# Side-chain changes in a minibinder against a universal stress protein

The target is a universal stress protein.

Target sequence: MSQKYENIMVAVDGSHEAELAFEKGVNVSLRNGSKLTIVHVIDTRALQSVSTFDAEVYEELQEEAKELLKGYKERAEKVGVQNIATVVEMGNPKVLLANDIPSKEGVDLIMVGATGLNAFERLMVGSSSEYILRHAKVDLLVVRDKDKTM

Starting binder: DDYDFYNYFVLLIFKDKKTAKEYAEKKKKYVKKMRKKFKEEGDKRNMYSALFPNKNIVAEFEFYGLTKKNVEDIIKAFQGDDAEYEILD

Structure prediction before any mutation:
């Protein structure tokens, strides 16, 4: 590959389809020598709808996310990925994954499991992937397991 | 609205070869229909799909200016040079 994807981002959330996306991201990084940026977004939209946050819950969510990403980083290191970043963000996954994080990290490919994409599409009612296509600034790969559409 | 469109692709993973091929046949018909519709409407979008029979995967591609060579280059980046695939034309 002619270095078409130099810095790839994989969004993880513990789901089966995010696992598959992570495995594909590791393989792309190994083949192309790409930087692998592993991202977890803590979706605070449900918390915002109740209008208040408990500070202890906030801190616990951040620590859980950091622990999750540490595990993914270790897995990628064990198979030989050389250049790995981890990013935890809180907020709206659509905005953060489609634009903010890719721009800040210099990402040229976003990889997600379809479970995360379905959450985006729910907000776009009747639009399969149009929101992501209209707002993403980089290439997008979605991984879906047709046997476990959960 | 000042939106840039970039490449969008989906990897659909199936439990077995038969299921992937059945989906691929439906997708082939859909892709032909959509290309015809895009052309008739002056829409510059294009669409391709590819079947990976040994991996039970169908890949779906949509973006402006999409060519068959672009699709093949992307496939090599994600599945490796040794992956067997068929473009659904």
């Amino acid at each position: 590959m002619s270095q078409k994807y130099e810095n790839i981002m994989v969004a993880v959330d513990g789901s089966h389809e995010a696992e598959l996306a992570f495995e594909k991201g590791v393989n792309v990084s190994l083949r192309n020598g790409s930087k692998l940026t592993i991202v977890h977004v803590i979706d605070t939209r449900a918390l915002q709808s109740v209008s208040t946050f408990d500070a202890e819950v906030y801190e616990e969510l951040q620590e859980e996310a950091k622990e999750l990403l540490k595990g993914y980083k270790e897995r990628a290191e064990k198979v030989g990925v050389q250049n790995i970043a981890t990013v935890v963000e809180m907020g709206n996954p659509k905005v953060l994954l489609a634009n903010d994080i890719p721009s800040k990290e210099g990402v040229d490919l976003i990889m997600v499991g379809a479970t995360g994409l379905n959450a985006f599409e729910r907000l776009m009612v009747g639009s399969s992937s149009e929101y992501i296509l209209r707002h993403a600034k980089v290439d997008l790969l979605v991984v879906r397991d047709k046997d476990k559409t959960m | 609205d000042d939106y840039d469109f970039y490449n969008y692709f989906v990897l659909l993973i199936f439990k077995d070869k038969k299921t992937a091929k059945e989906y691929a046949e439906k997708k082939k018909k859909y892709v032909k229909k959509m290309r015809k519709k895009f052309k008739e409407e002056g829409d510059k979008r294009n669409m391709y799909s590819a079947l990976f029979p040994n991996k039970n995967i169908v890949a779906e591609f949509e973006f402006y200016g999409l060519t068959k060579k672009n699709v093949e280059d992307i496939i090599k980046a994600f599945q490796g040079d040794d992956a067997e695939y068929e473009i659904l034309d």

Every structure and outcome here is computed, and none has been measured in an experiment.

## Step 1: Y3D

Binder Tyr3, in the N-terminal loop, rests against target Arg134. Y3D leaves the design a predicted binder of about equal strength, so the starting sequence remains the working design. The aspartate finds no steady partner, despite a charge that could suit arginine, which suggests the original ring contact is worth little.

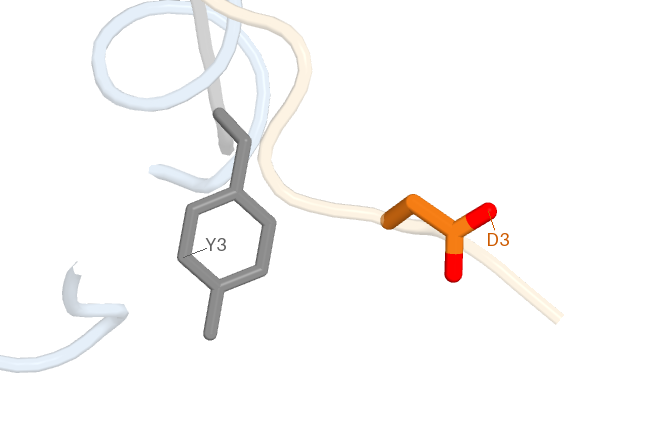
Y3D, with the old binder superposed on the new pose: the old side chain is gray, the new one orange, and no target residue (blue in close-ups) is near enough to draw. These views use one predicted model apiece and draw its polar contacts as dashes; some don't hold up in repeat predictions, and the text doesn't count them.

## Step 2: F78L

Phe78, on the binder's second helix, lies against target Tyr5, Leu109 and Leu141. With F78L, predicted affinity rises, and this variant becomes the working design. The pose shifts: leucine gives up Leu109 but keeps Tyr5, Leu141 and a backbone hydrogen bond to target Arg31, while binder Phe9 reaches target Asp139. A smaller hydrophobic group probably lets the helix settle more comfortably.

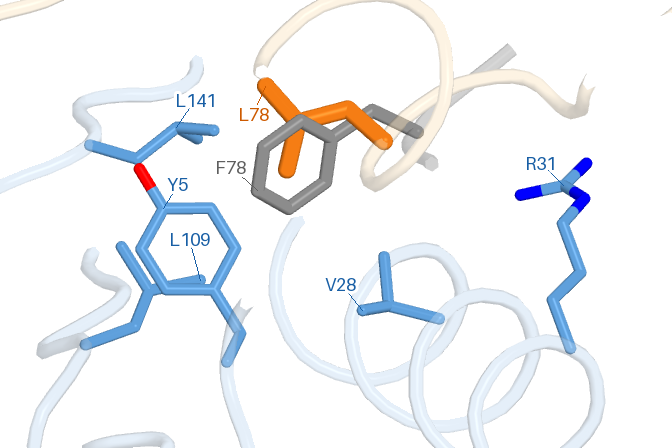
F78L among target Tyr5, Val28, Arg31, Leu109 and Leu141.

## Step 3: N7Y

Asn7 begins the binder's first strand, hydrogen bonding to target Asp139 and pairing its backbone with target Leu140. N7Y is modelled as a probable impairment, so Asn7 stays. Tyrosine preserves the pairing and still touches Asp139, but now bonds to it through the backbone. The small amide seems the better partner for that carboxylate, and a new contact between binder Tyr64 and target Tyr131 does not compensate.

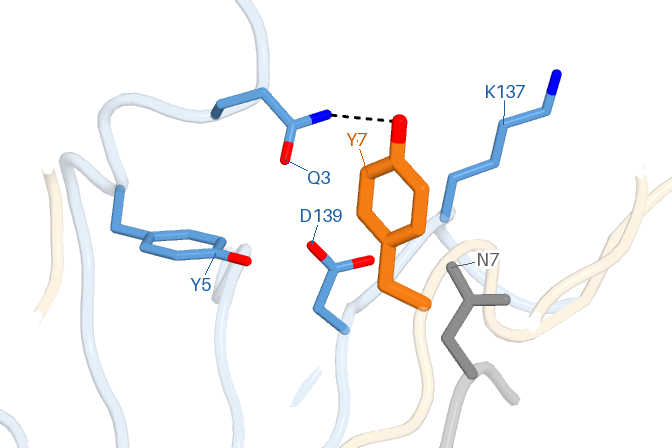
N7Y beside target Gln3, Tyr5, Lys137 and Asp139.

## Step 4: G80E

Gly80, in the loop after the binder's second helix, only grazes target Arg31. G80E makes predicted binding essentially no different and is set aside. The glutamate hydrogen bonds to target Asn27, while bonds to target Arg31 and Lys24 pass from binder Leu78 and Gln79 to binder Lys76 and Leu78, respectively. This looks like an even exchange of polar contacts.

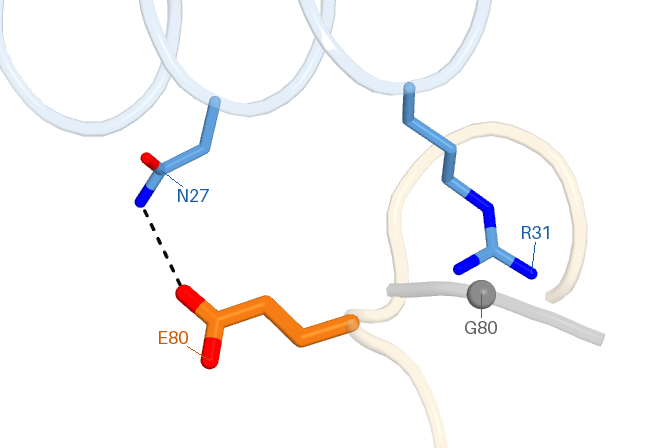
G80E near target Asn27 and Arg31, with the old binder superposed on the new pose.

## Step 5: L11Y

Leu11, on the binder's first strand, contacts target Lys24 and Leu141, and its backbone pairs with target Val142 and Arg144. L11Y leaves an equally good binder in the prediction, and the working design keeps leucine. The ring holds Leu141 and the pairing survives, but both this position and binder Gln79 lose Lys24. Those lysine contacts appear dispensable.

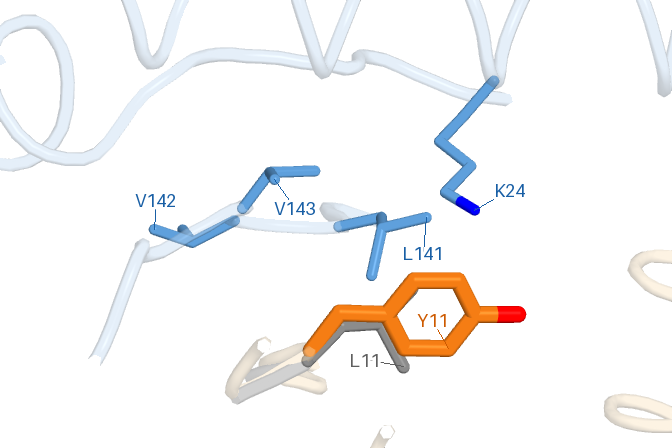
L11Y with target Lys24, Leu141, Val142 and Val143.

## Step 6: F9I

On the same face of that strand, binder Phe9 touches target Asp139 and Leu141. Variant F9I has higher predicted affinity than the working design and is carried forward alongside F78L. In a shifted pose, isoleucine leaves Asp139 but retains Leu141 and the backbone bonds to target Leu140 and Val142. Beta-branched residues favor strands, and a compact aliphatic group may also fit beside Leu141 better than a ring.

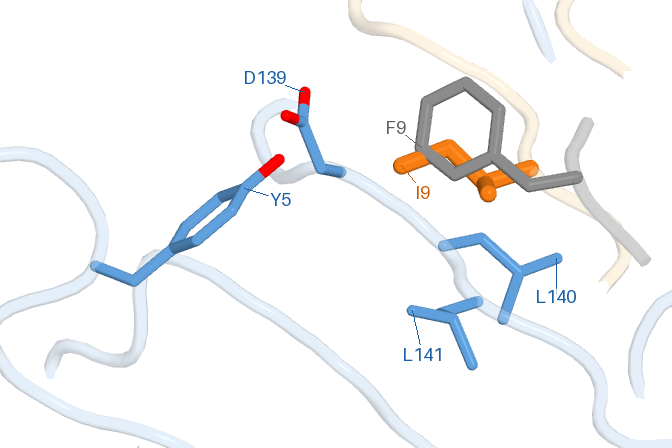
F9I against target Tyr5, Asp139, Leu140 and Leu141.

## Step 7: F63G

Phe63, on the binder's third strand, leans on target Leu133. F63G makes predicted binding stronger and joins the working design. Glycine hardly reaches Leu133, but binder Tyr6 now meets target Ala136, and binder Tyr8 adds target Ser129 and Ile132. The bulky ring may have kept neighboring parts of the binder from closing onto this target helix.

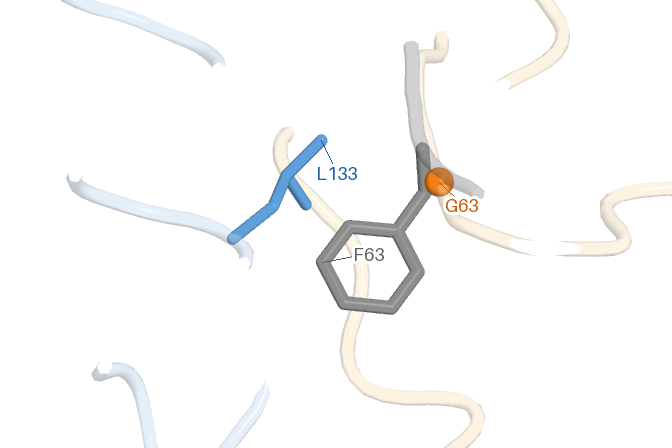
F63G next to target Leu133.

## Step 8: V10E

Val10, midway along the binder's first strand, touches target Arg144. V10E is computed to be a probable wash, and valine stays. The glutamate forms salt bridges with target Arg122 and Arg144, but the pose moves: binder Tyr6 loses its hydrogen bond to the backbone of target Lys137, and binder Tyr8 leaves target Ser129 and Ile132. Those losses plausibly offset the charge pairing.

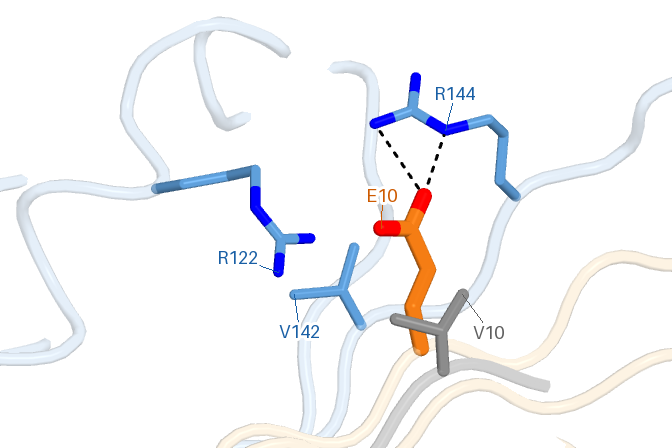
V10E with target Arg122, Val142 and Arg144.

## Step 9: Y6D

Binder Tyr6, just before the first strand, lies along target Ala136, Lys137 and Val138 and hydrogen bonds to the Lys137 backbone. Y6D leaves the binder about as good in the prediction and is not kept. Aspartate still touches Lys137 and pairs its backbone with Val138, but sits near the like charge of target Asp139. As the pose shifts, binder Tyr3 gains target Ala98, Asn99 and Leu123, perhaps balancing contacts lost by binder Tyr8 and Val10.

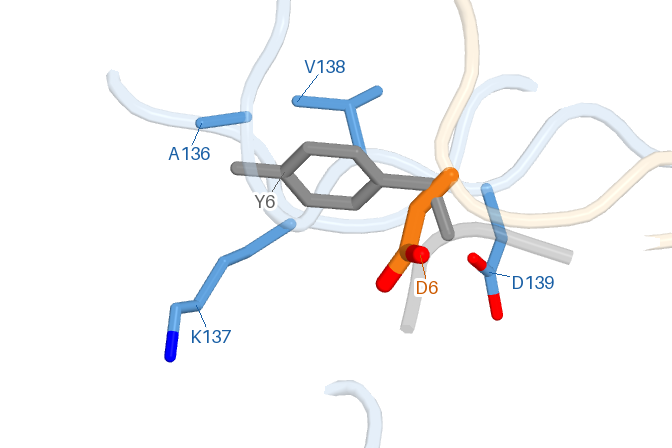
Y6D along target Ala136, Lys137, Val138 and Asp139.

## Step 10: I74L

Ile74, on the binder's second helix, meets target Lys4 and Tyr5. With I74L, predicted affinity roughly matches that of the working design, which stays as it is. Leucine holds Tyr5 and trades Lys4 for target Gln3. Elsewhere, binder Ile13 reaches target Val143 and binder Tyr64 hydrogen bonds to target Arg134, without evident benefit. Either isomer seems able to cover this patch.

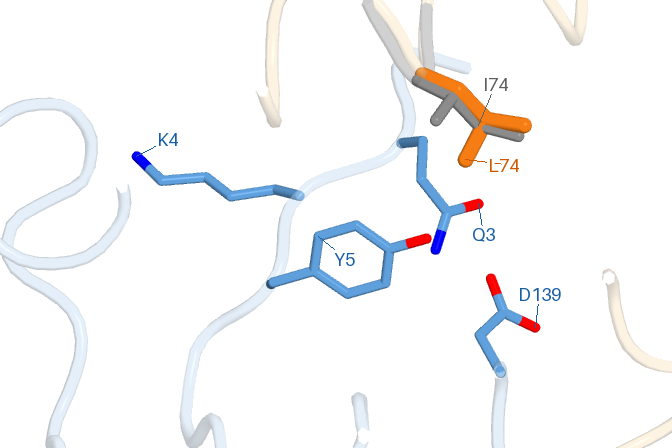
I74L near target Gln3, Lys4, Tyr5 and Asp139.

## Step 11: Q79M

Gln79 ends the same binder helix and bonds through its backbone to target Arg31. Q79M is a probable wash by prediction, so glutamine remains. Methionine lies against target Lys24 instead, and binder Tyr8 picks up target Leu117. Exchanging a polar contact for nonpolar ones apparently gains little here.

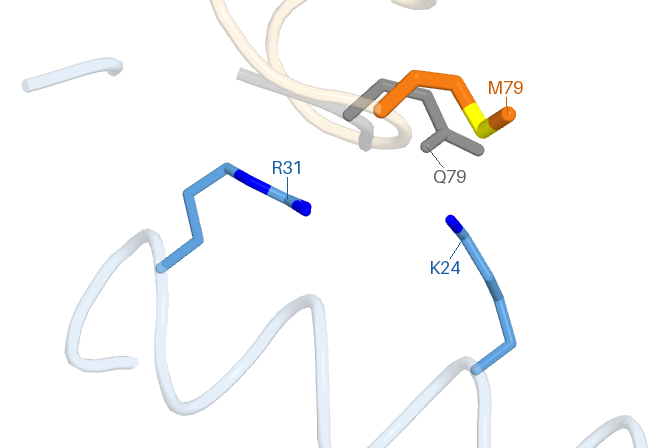
Q79M with target Lys24 and Arg31.

## Step 12: R45Y

Arg45, on the binder's second strand, forms a salt bridge with target Glu130 and touches target Leu133. R45Y makes no appreciable difference to predicted binding and is dropped. Tyrosine merely brushes target Gly126 and Ser127. In the altered pose, binder Tyr8 swaps target Ser129 for Met124, and binder Tyr6 loses some of its hold on the target loop. The contacts do not explain why these losses cost so little.

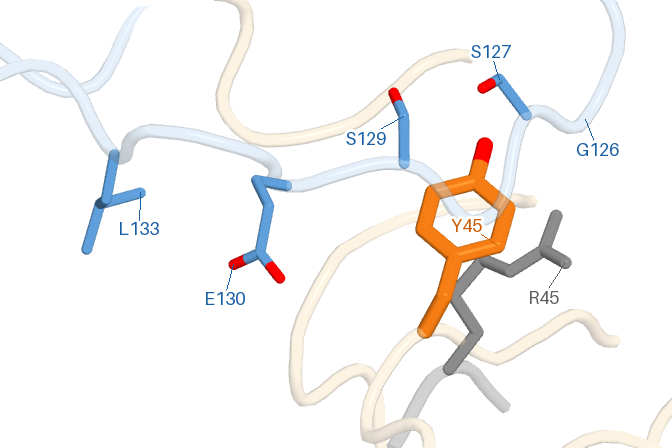
R45Y near target Gly126, Ser127, Ser129, Glu130 and Leu133.

## Step 13: Y8F

Tyr8, on the binder's first strand, nestles among target Ser129, Ile132, Leu133, Leu140 and Val142. Y8F leaves a binder expected to be about equally good, and tyrosine is retained. Phenylalanine keeps all those neighbors and adds target Leu117. In this largely hydrophobic pocket, the ring probably matters more than the hydroxyl.

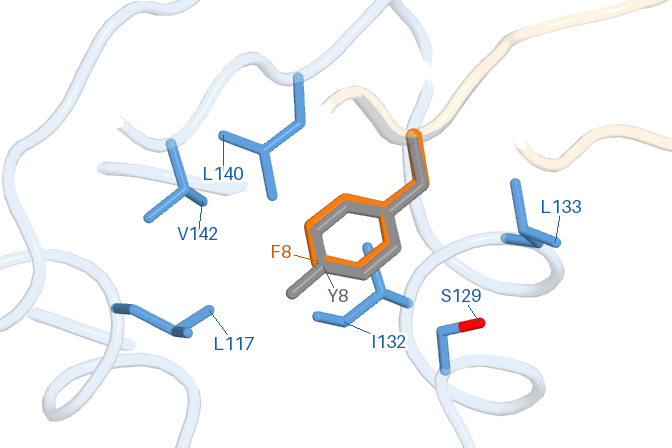
Y8F among target Leu117, Ser129, Ile132, Leu133, Leu140 and Val142.

## Step 14: L11M

Binder Leu11 still reaches from the first strand to target Lys24 and Leu141. Variant L11M comes out level with the working design in predicted affinity and is not adopted. Like tyrosine before it, methionine loses Lys24 while preserving Leu141 and the backbone pairing. The position seems to accept several shapes that offer nonpolar surface to Leu141.

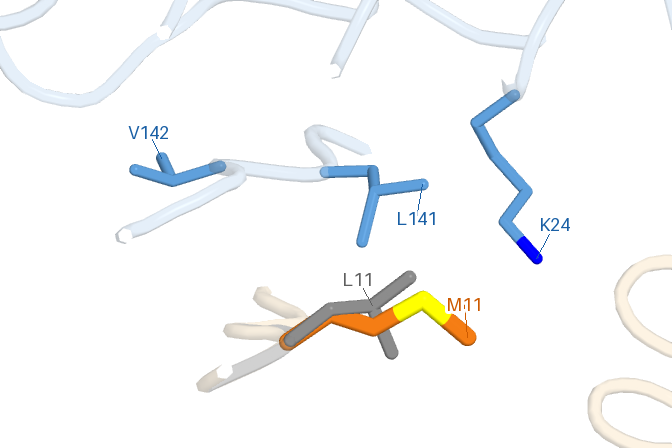
L11M beside target Lys24, Leu141 and Val142.

## Step 15: I9Y

Binder Ile9 sits against target Leu141, its backbone paired with target Leu140 and Val142. I9Y is a probable impairment in the model, so isoleucine stays. Tyrosine keeps those contacts and hydrogen bonds to target Tyr5 and Asp139. However, binder Asn7 loses its own bond to Asp139, and binder Tyr6 and Tyr8 lose target Ala136 and Ser129, respectively. Since phenylalanine also trails isoleucine, aromatic bulk is the likely problem.

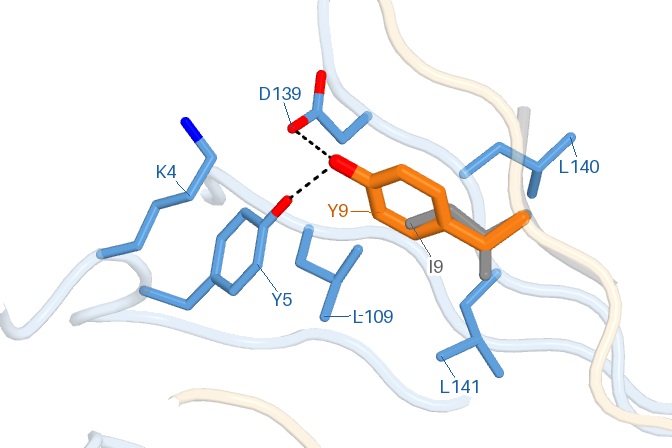
I9Y with target Lys4, Tyr5, Leu109, Asp139, Leu140 and Leu141.

## Step 16: E62H

Glu62, on the binder's third strand, hydrogen bonds to target Ser129 and touches target Leu133. E62H makes modelled binding much the same, and the working design is unchanged. Histidine has no lasting contact with the target. The pose moves, loosening binder Tyr6 from the target loop while bringing binder Phe5 onto target Ala98, Ile110 and Leu140, which may make up the difference.

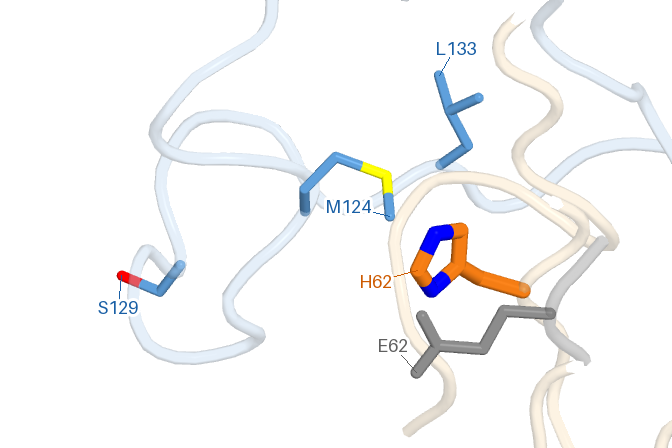
E62H near target Met124, Ser129 and Leu133.

## Step 17: L12W

Leu12, on the binder's first strand, lies against target Arg144 and Lys146. L12W leaves a binder of similar predicted strength, so leucine stays. Tryptophan has the same partners. Binder Ile13 gains target Val143 and binder Tyr23 gains target Lys146, while binder Val10 loses Arg144. These long, flexible target side chains probably offer no pocket that rewards a larger ring.

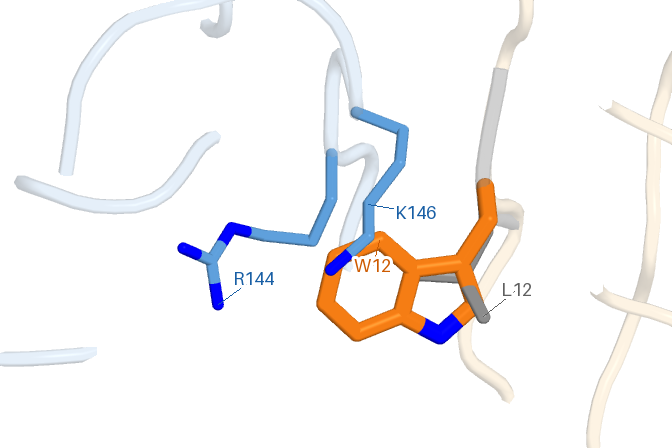
L12W against target Arg144 and Lys146.

## The resulting design

The best design of the series carries F78L, F9I and F63G. It is predicted to bind far better than the start, and its interface is modelled with confidence.

Final binder: DDYDFYNYIVLLIFKDKKTAKEYAEKKKKYVKKMRKKFKEEGDKRNMYSALFPNKNIVAEFEGYGLTKKNVEDIIKALQGDDAEYEILD

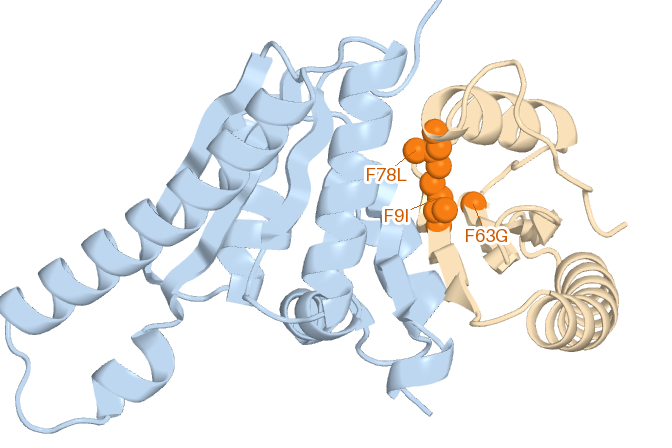
The final complex, with the target pale blue, the binder pale orange and the side chains that differ from the start as orange spheres.

## What this target wants from a binder

The predictions favor a binder strand, here residues 7 to 13, that pairs its backbone with target Leu140, Val142, Arg144 and Lys146. Along it, they prefer the small amide of Asn7 beside target Asp139 and the compact, branched Ile9 against target Leu141. Tyrosine or phenylalanine serves at binder position 8, in the pocket around target Ile132, Leu133 and Leu140. Binder position 11 accepts leucine, methionine or tyrosine, and position 12 leucine or tryptophan.

Flanking that strand, the predictions favor modest size: leucine at binder position 78, against target Tyr5 and Leu141, and glycine over phenylalanine at position 63, near target Leu133. They argue against tyrosine at binder position 7 and the aromatic rings tried at 9, 63 and 78. New hydrogen bonds or salt bridges from binder positions 9, 10 and 80 bring no predicted gain, and each comes with contacts lost elsewhere. Overall, the modelled preference is for a well-paired strand with hydrophobic neighbors small enough to let it seat.